The target was a DUF5348 domain-containing protein from Bacillus.

Target sequence: MELTVLNGGLKENRLRLVPKRIRIKKAPVEHIWYHKYIGEEFDVVDIDTYGNVRIYTNIELEHSGWLPLSDCTILKEG

Starting nanobody (VHH), numbered sequentially along the chain: DVQLQASGGGSVQAGGSLRLSCVASQNNIDRMLLGWYRQVPGSQRERVALILRSRIILAGSVEGRFTISRDNAKNSIYLQMNNLKPEDSAVYYCRALFGGTYWGQGTQVTVSS

Backbone model:
Amino acid sequence: MELTVLNGGLKENRLRLVPKRIRIKKAPVEHIWYHKYIGEEFDVVDIDTYGNVRIYTNIELEHSGWLPLSDCTILKEG
Amino acid sequence: DVQLQASGGGSVQAGGSLRLSCVASQNNIDRMLLGWYRQVPGSQRERVALILRSRIILAGSVEGRFTISRDNAKNSIYLQMNNLKPEDSAVYYCRALFGGTYWGQGTQVTVSS
């Protein structure tokens, strides 16, 4: 059985939608890297099996990071 | 691994146009940070253009003259180069960043006065 992670674990018989764009809505502590980006929007470029998404905070400098989808508002799905 | 194949280089007179193409081996290129770089002998590769989803960065020296685009159905990115100048002469490379860094083979662009 292949594990498919969509929006933090959708049921197998659902249409498979993945987040494409998010806004960061919260962070658990101030020192976590994405706290300073609360309110900002980013394209989702990767998803893992644990409900995390990868974004680029600066494409020119190639800065990226992983954060839990539960700390985001989904703006666009595909 | 992502394999990239660049094409479309050539020789043109100043003021002319060329269109470079880069075909990727994977069909998920809309998730990749893709770009064009160029290099003259004796210098480091310099960034010309980047694209990620709908976000585009152009080097200041080419802004208004070059356009980068992506065609997901053809697994390709393009660099449309208009109003070419002798200073644009270089070997052009496409690059993909997707888990790792992958480079295409270079394609020579030569702009004559």

All structures and binding changes described here were computed predictions, not measurements.

Under p.Leu97Asp, in CDR3, the predicted affinity of the binder stayed about level. Leu97 had rested against the target's Tyr56 and Glu62, whereas aspartate hydrogen-bonded to Tyr56 in a shifted pose. The binder's Tyr37 and Arg47 gained polar contacts with target Glu62, while its Arg31 changed partners and its Arg53 lost a hydrogen bond. These gains and losses may have cancelled out, and the starting design remained the current lead.

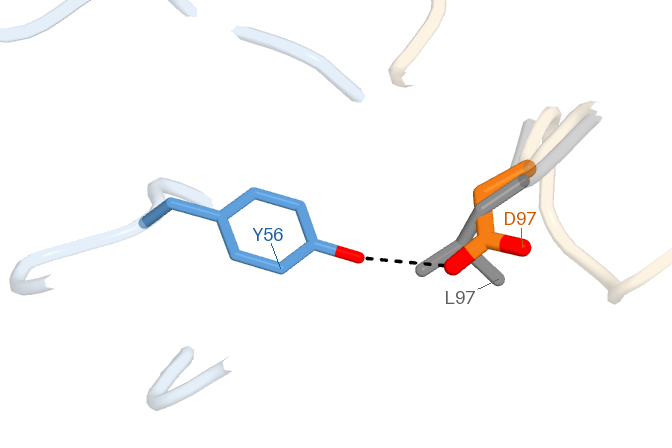
The p.Leu97Asp site, with the old binder laid onto the new pose, showing the old side chain in gray, the new one in orange and target Tyr56 in blue. Only one of the repeated predictions is pictured each time, with dashes for its possible hydrogen bonds; some don't hold up in repeat predictions, and the text doesn't count them.

Under p.Leu33Asn + p.Arg53Ser, the interface was predicted to become weaker. Leu33 in CDR1 had lain against the target's Tyr56 and Ile59, and Arg53 in CDR2 had met target Asp43 and hydrogen-bonded to the Val44 backbone. The variant could not be placed reliably on the target, so its contacts were unknown, and either substitution could have been responsible.

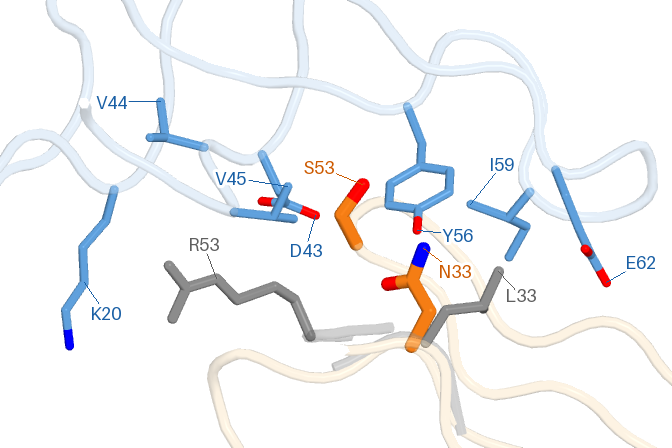
The p.Leu33Asn + p.Arg53Ser variant laid onto the earlier pose, near target Asp43, Val44, Tyr56 and Ile59.

Carrying p.Arg53Met, the nanobody was expected to bind much as the current lead did. Methionine kept the contact with target Asp43 and removed a positive charge from beside target Lys20. It lost the hydrogen bond to the target's Val44 backbone, but the binder's Arg31 picked one up there, which may have compensated. The substitution was not kept.

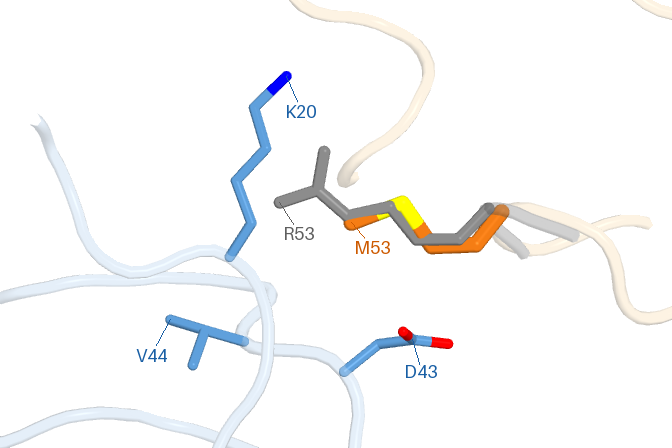
The p.Arg53Met site with target Lys20, Asp43 and Val44.

The p.Leu52Pro variant's computed affinity sank far below that of the current lead. Leu52 in CDR2 had nestled against a hydrophobic patch formed by the target's Val45, Tyr56 and Ile59. No dependable binding arrangement emerged with proline, which may have both covered that patch poorly and distorted the binder's backbone.

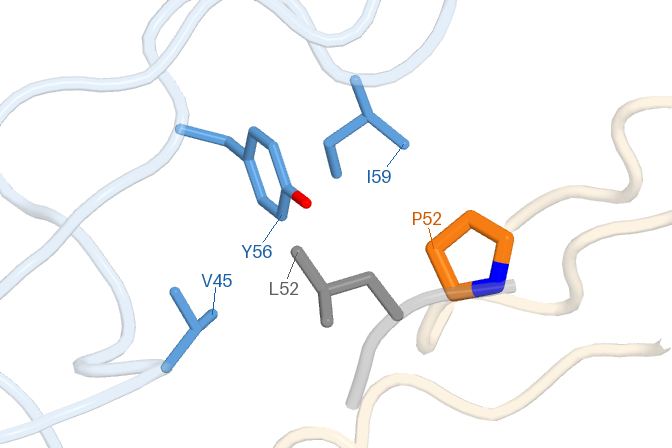
The p.Leu52Pro site with target Val45, Tyr56 and Ile59.

The CDR2 pair p.Arg53Ala + p.Arg55Lys yielded a binder predicted to grip the target about as firmly as the current lead. Ala53 still touched target Asp43 but made no hydrogen bond to Val44, and Lys55 only grazed target Ile59, where arginine had sat closely. A new salt bridge from binder Asp30 to target Lys20, and closer contact between binder Leu50 and Ile59, may have offset these losses. Neither substitution was carried forward.

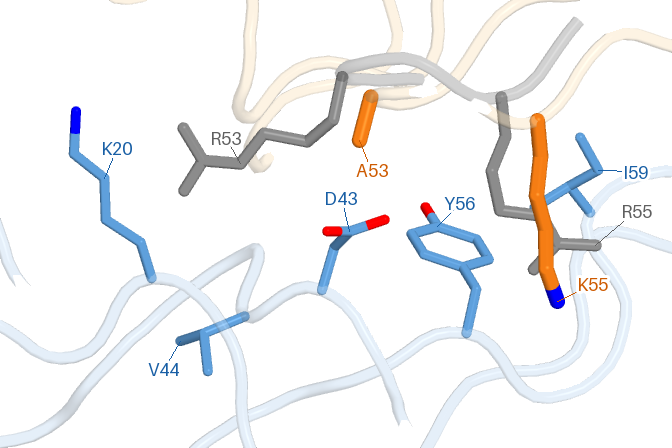
The p.Arg53Ala + p.Arg55Lys sites with target Lys20, Asp43, Val44, Tyr56 and Ile59.

Under p.Leu97Lys, the modelled affinity moved upward, and this variant became the current lead. Lysine traded leucine's packing against the target's Tyr56 and Glu62 for a salt bridge with Glu62. The binder's framework residues Tyr37 and Arg47 also engaged that glutamate. Because they had done so with Asp97 too, without a net benefit, the positive charge at position 97 was the likelier source of the gain.

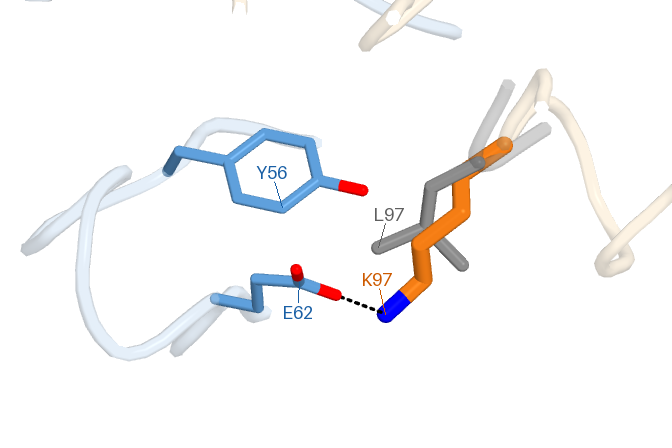
The p.Leu97Lys site with target Tyr56 and Glu62.

Under p.Leu33Val + p.Lys97Asn, the predicted interface became much weaker. Leu33 had leaned on the target's Tyr56 and Glu62, and Lys97 had paired with Glu62. The variant's position on the target was uncertain. Valine's shorter reach and asparagine's lack of charge were both plausible causes, but their effects could not be separated.

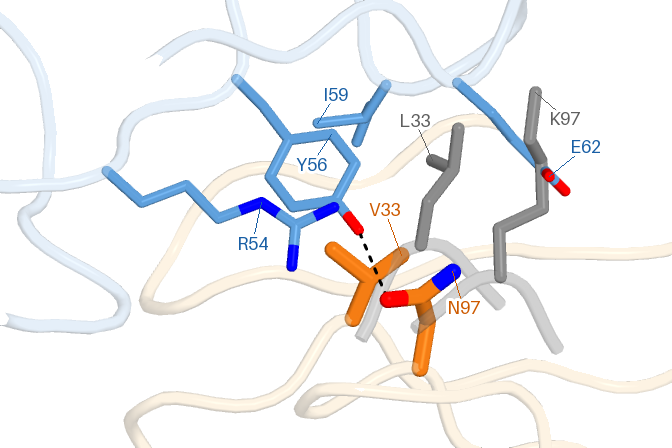
The p.Leu33Val + p.Lys97Asn sites with target Arg54, Tyr56, Ile59 and Glu62.

Carrying p.Arg31His + p.Leu50Tyr, the nanobody was predicted to be a weaker binder than the current lead. In CDR1, histidine kept Arg31's contact with target Val45 but lost its hydrogen bonds to the backbone of Pro19 and Val44. In CDR2, Tyr50 pressed against the target's Ile59, Glu60 and Glu62, which leucine had only skimmed, and hydrogen-bonded to Glu62. The binder's Arg47 meanwhile moved its salt bridge from Glu62 to Glu60. The added contacts apparently did not repay what was lost or rearranged.

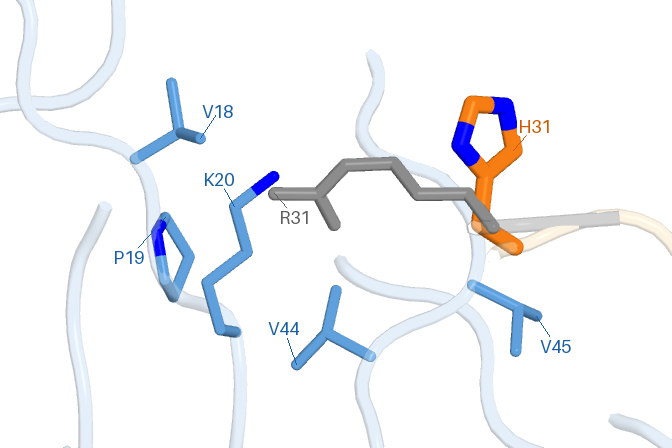
The p.Arg31His site with target Val18, Pro19, Lys20, Val44 and Val45.

The p.Ile57Met variant's expected affinity fell below that of the current lead. Ile57 in CDR2 had touched both Ile59 and Glu60 in a target loop, while methionine retained only Glu60. A branched side chain may have fitted against the hydrophobic Ile59 better than a long, flexible one.

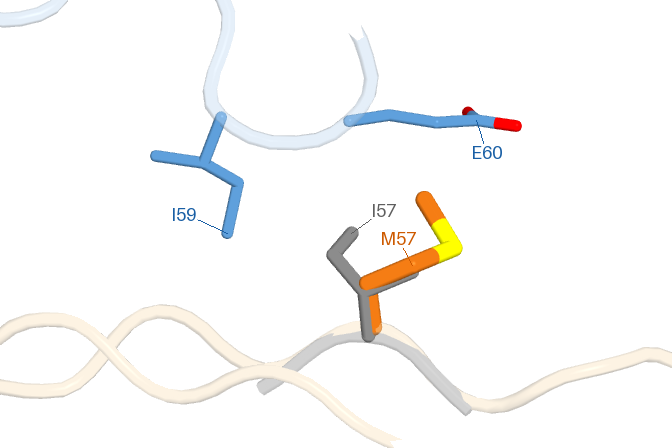
The p.Ile57Met site with target Ile59 and Glu60.

The substitution p.Leu52Ala yielded a binder predicted to hold the target far less firmly, and no trustworthy pose was found for it. Alanine's methyl group could hardly have spanned the target's Val45, Tyr56 and Ile59 as leucine had. Since alanine lacks proline's backbone constraints, the loss of hydrophobic bulk was the simplest explanation common to both variants at this position.

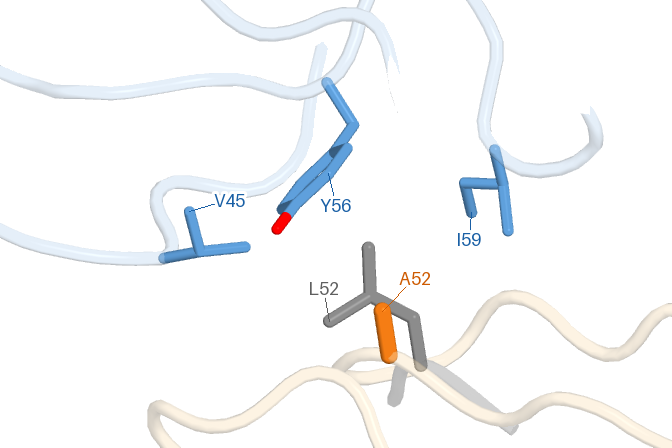
The p.Leu52Ala site with target Val45, Tyr56 and Ile59.

Under p.Asp30Glu + p.Leu33Asn, both in CDR1, the computed affinity moved sharply downward. Asp30 had made only glancing contact with target Lys20, whereas Leu33 had sat against target Tyr56 and Glu62. The new complex was too uncertain to interpret. A polar amide may have been a poor replacement for leucine beside the aromatic ring, although this pair did not isolate that effect.

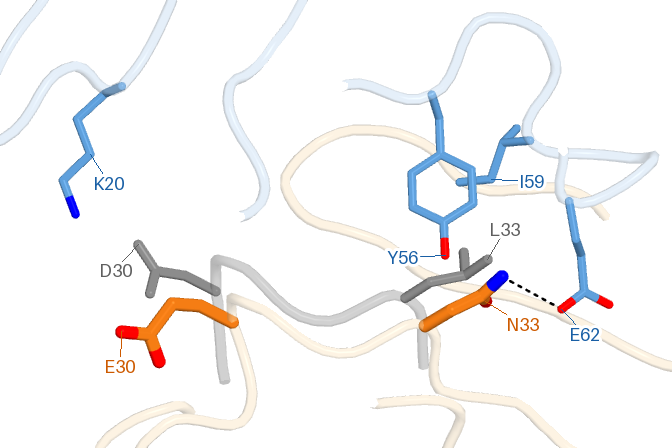
The p.Asp30Glu + p.Leu33Asn sites with target Lys20, Tyr56, Ile59 and Glu62.

Under p.Ile57Val + p.Gly99Asn, the interface was predicted to become stronger, and both substitutions joined Lys97 in the current lead. Valine, branched like isoleucine, preserved the contacts with target Ile59 and Glu60. In CDR3, Gly99 had brushed the target's Asp46 and Arg54, while asparagine found no lasting partner. Elsewhere, binder Arg53 gained a salt bridge with target Asp43. That may have helped, but the contacts at the substituted positions did not explain the gain.

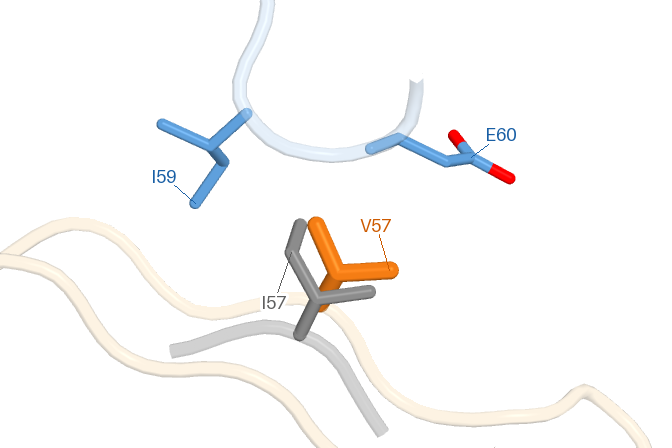
The p.Ile57Val site with target Ile59 and Glu60.

Carrying p.Arg31Leu + p.Arg95Leu, the nanobody was expected to be a far weaker binder than the current lead. Arg31 had lain against target Val45, hydrogen-bonded to its backbone and formed a salt bridge with Asp46, while Arg95 in CDR3 had paired with target Glu62. The variant settled into no convincing pose. Leucine could supply none of these polar side-chain interactions, so losing either arginine, or both, probably spoiled the match to this acidic surface.

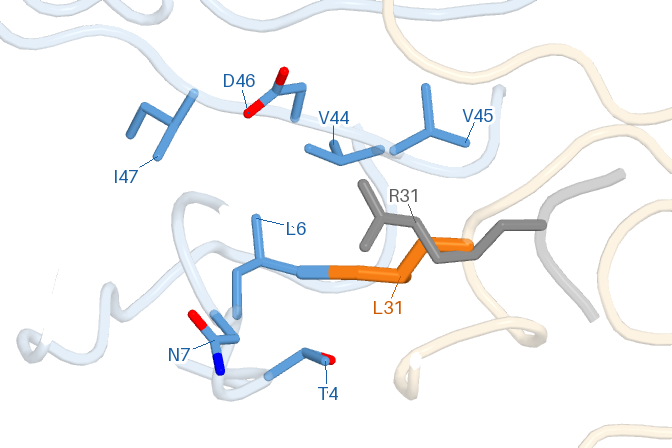
The p.Arg31Leu site with nearby target residues, including Val44, Val45, Asp46 and Ile47.

The p.Arg53Ala variant's predicted affinity dropped below that of the current lead. Alanine still touched target Asp43, but gave up the salt bridge to it and the hydrogen bonds to the target's backbone at Lys20 and Val44. Methionine, and alanine alongside Lys55, had been tolerated here in the starting design, where Arg53 lacked that salt bridge. The arginine seemed to matter more once it was more fully engaged.

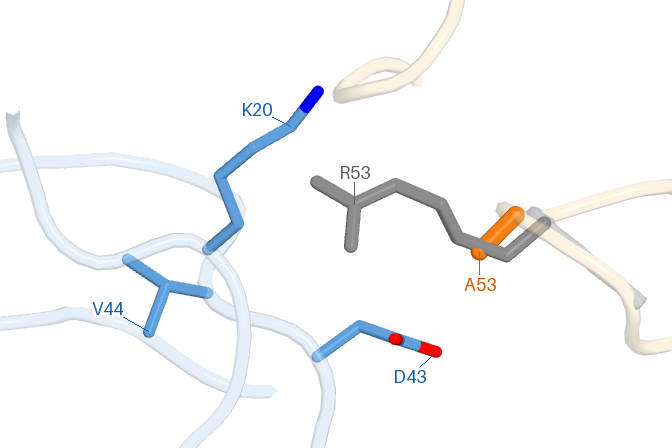
The p.Arg53Ala site with target Lys20, Asp43 and Val44.

On its own, p.Asp30Glu yielded a binder modelled as gripping the target less firmly. Aspartate and glutamate each formed a salt bridge with target Lys20, but in the variant, binder Arg53 lost its hydrogen bond to the Lys20 backbone. The extra methylene may have disturbed the neighbouring geometry even though the charge was preserved.

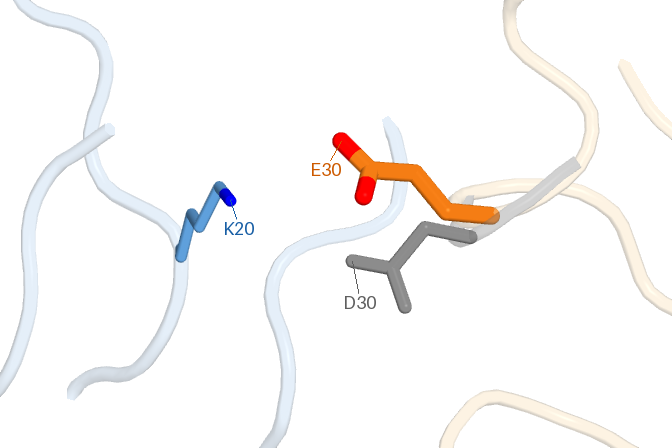
The p.Asp30Glu site with target Lys20.

Under p.Asn99Arg, the predicted affinity moved steeply upward, and the variant became the current lead. Where asparagine had made no consistent contact, arginine lay against target Asp46 and formed a salt bridge with it. The binder's adjacent Phe98 also came to rest on Asp46. A long, positive side chain probably gave this part of CDR3 an anchor that neither glycine nor asparagine could provide.

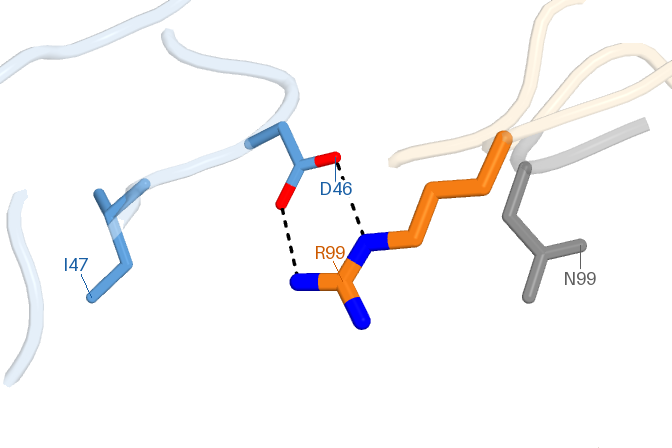
The p.Asn99Arg site with target Asp46 and Ile47.

Under p.Leu33His + p.Arg55Ser, the computed interface became far weaker. Histidine kept leucine's contacts with target Tyr56, Ile59 and Glu62 and added a hydrogen bond to the Ile59 backbone. Serine lost Arg55's hydrogen bond to the Tyr56 backbone and scarcely reached Ile59. Binder Arg31 also let go of the target's backbone at Pro19 and Val44, and binder Tyr37 of Glu62. Either substitution could have caused this wider loosening.

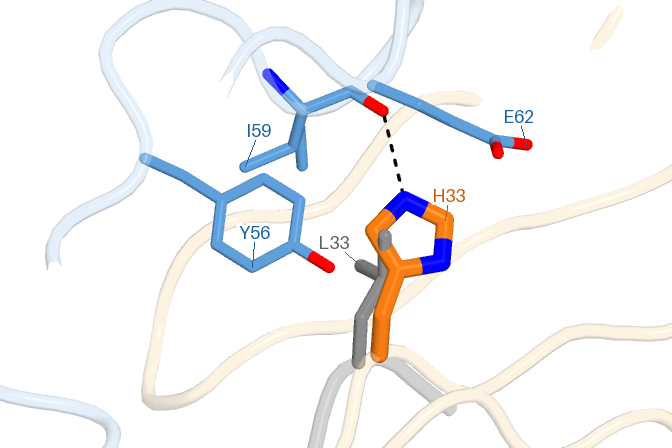
The p.Leu33His site with target Tyr56, Ile59 and Glu62.

Carrying p.Leu33Met + p.Leu50Phe, the nanobody was predicted to bind more weakly than the current lead. Methionine met the same target residues as Leu33, and phenylalanine sat more closely on target Ile59 and Glu60 than Leu50 had. However, binder Leu52 lost contact with Ile59, binder Arg31 lost its hydrogen bonds to target Pro19 and Val44, and binder Arg53 lay near the like charge of target Lys20. The added bulk may have displaced better contacts, and the pair was not kept.

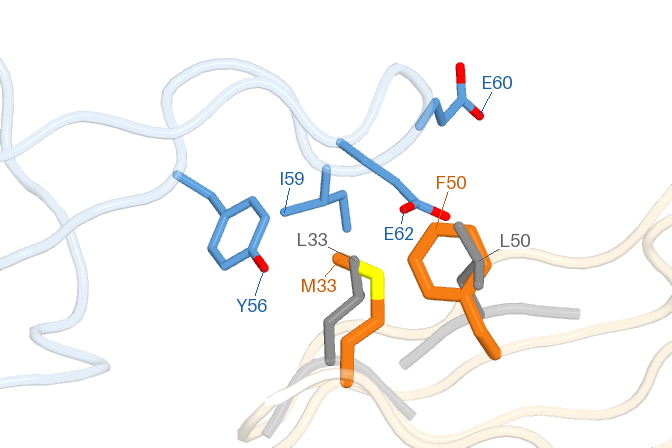
The p.Leu33Met + p.Leu50Phe sites with target Tyr56, Ile59, Glu60 and Glu62.

The best design overall carried p.Ile57Val + p.Leu97Lys + p.Gly99Arg relative to the start. It was predicted to bind far more strongly than the starting nanobody, through a confidently modelled interface.

Final sequence: DVQLQASGGGSVQAGGSLRLSCVASQNNIDRMLLGWYRQVPGSQRERVALILRSRIVLAGSVEGRFTISRDNAKNSIYLQMNNLKPEDSAVYYCRAKFRGTYWGQGTQVTVSS

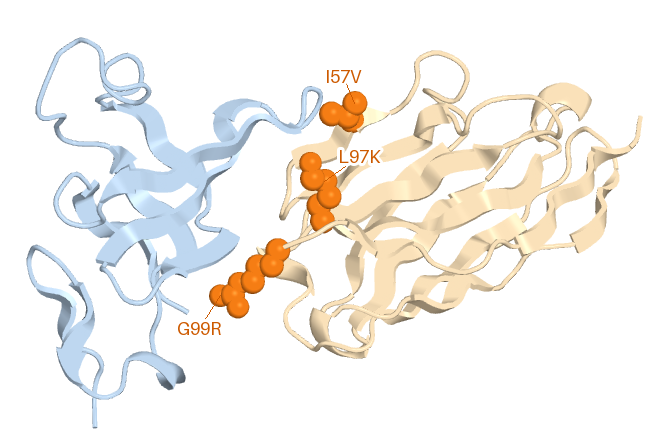
The whole final complex, with the target in pale blue, the binder in pale orange and the side chains that differ from the start as orange spheres.

Overall, the predictions favored a hydrophobic centre surrounded by positive charge. At the centre, the binder's Leu52 and Leu33 covered the target's Val45, Tyr56 and Ile59, with a branched valine or isoleucine at position 57 beside them. Around it, they favored arginine at binder position 99 for target Asp46, lysine at 97 for Glu62, and arginine at 53 once it could pair with Asp43. Aspartate suited position 30, opposite target Lys20, better than glutamate. The binder's Arg31, Tyr37, Arg47, Arg55 and Arg95 added backbone hydrogen bonds or polar contacts with Glu62, although none was tested alone.

The predictions disfavored alanine or proline at binder position 52 and methionine at 57. Every variant that replaced Leu33 or Arg31, or put an aromatic ring at position 50, also lost predicted affinity, though each carried a second substitution. The favored route was to preserve the central leucines and reach the target's acidic side chains with long, basic residues from CDR3.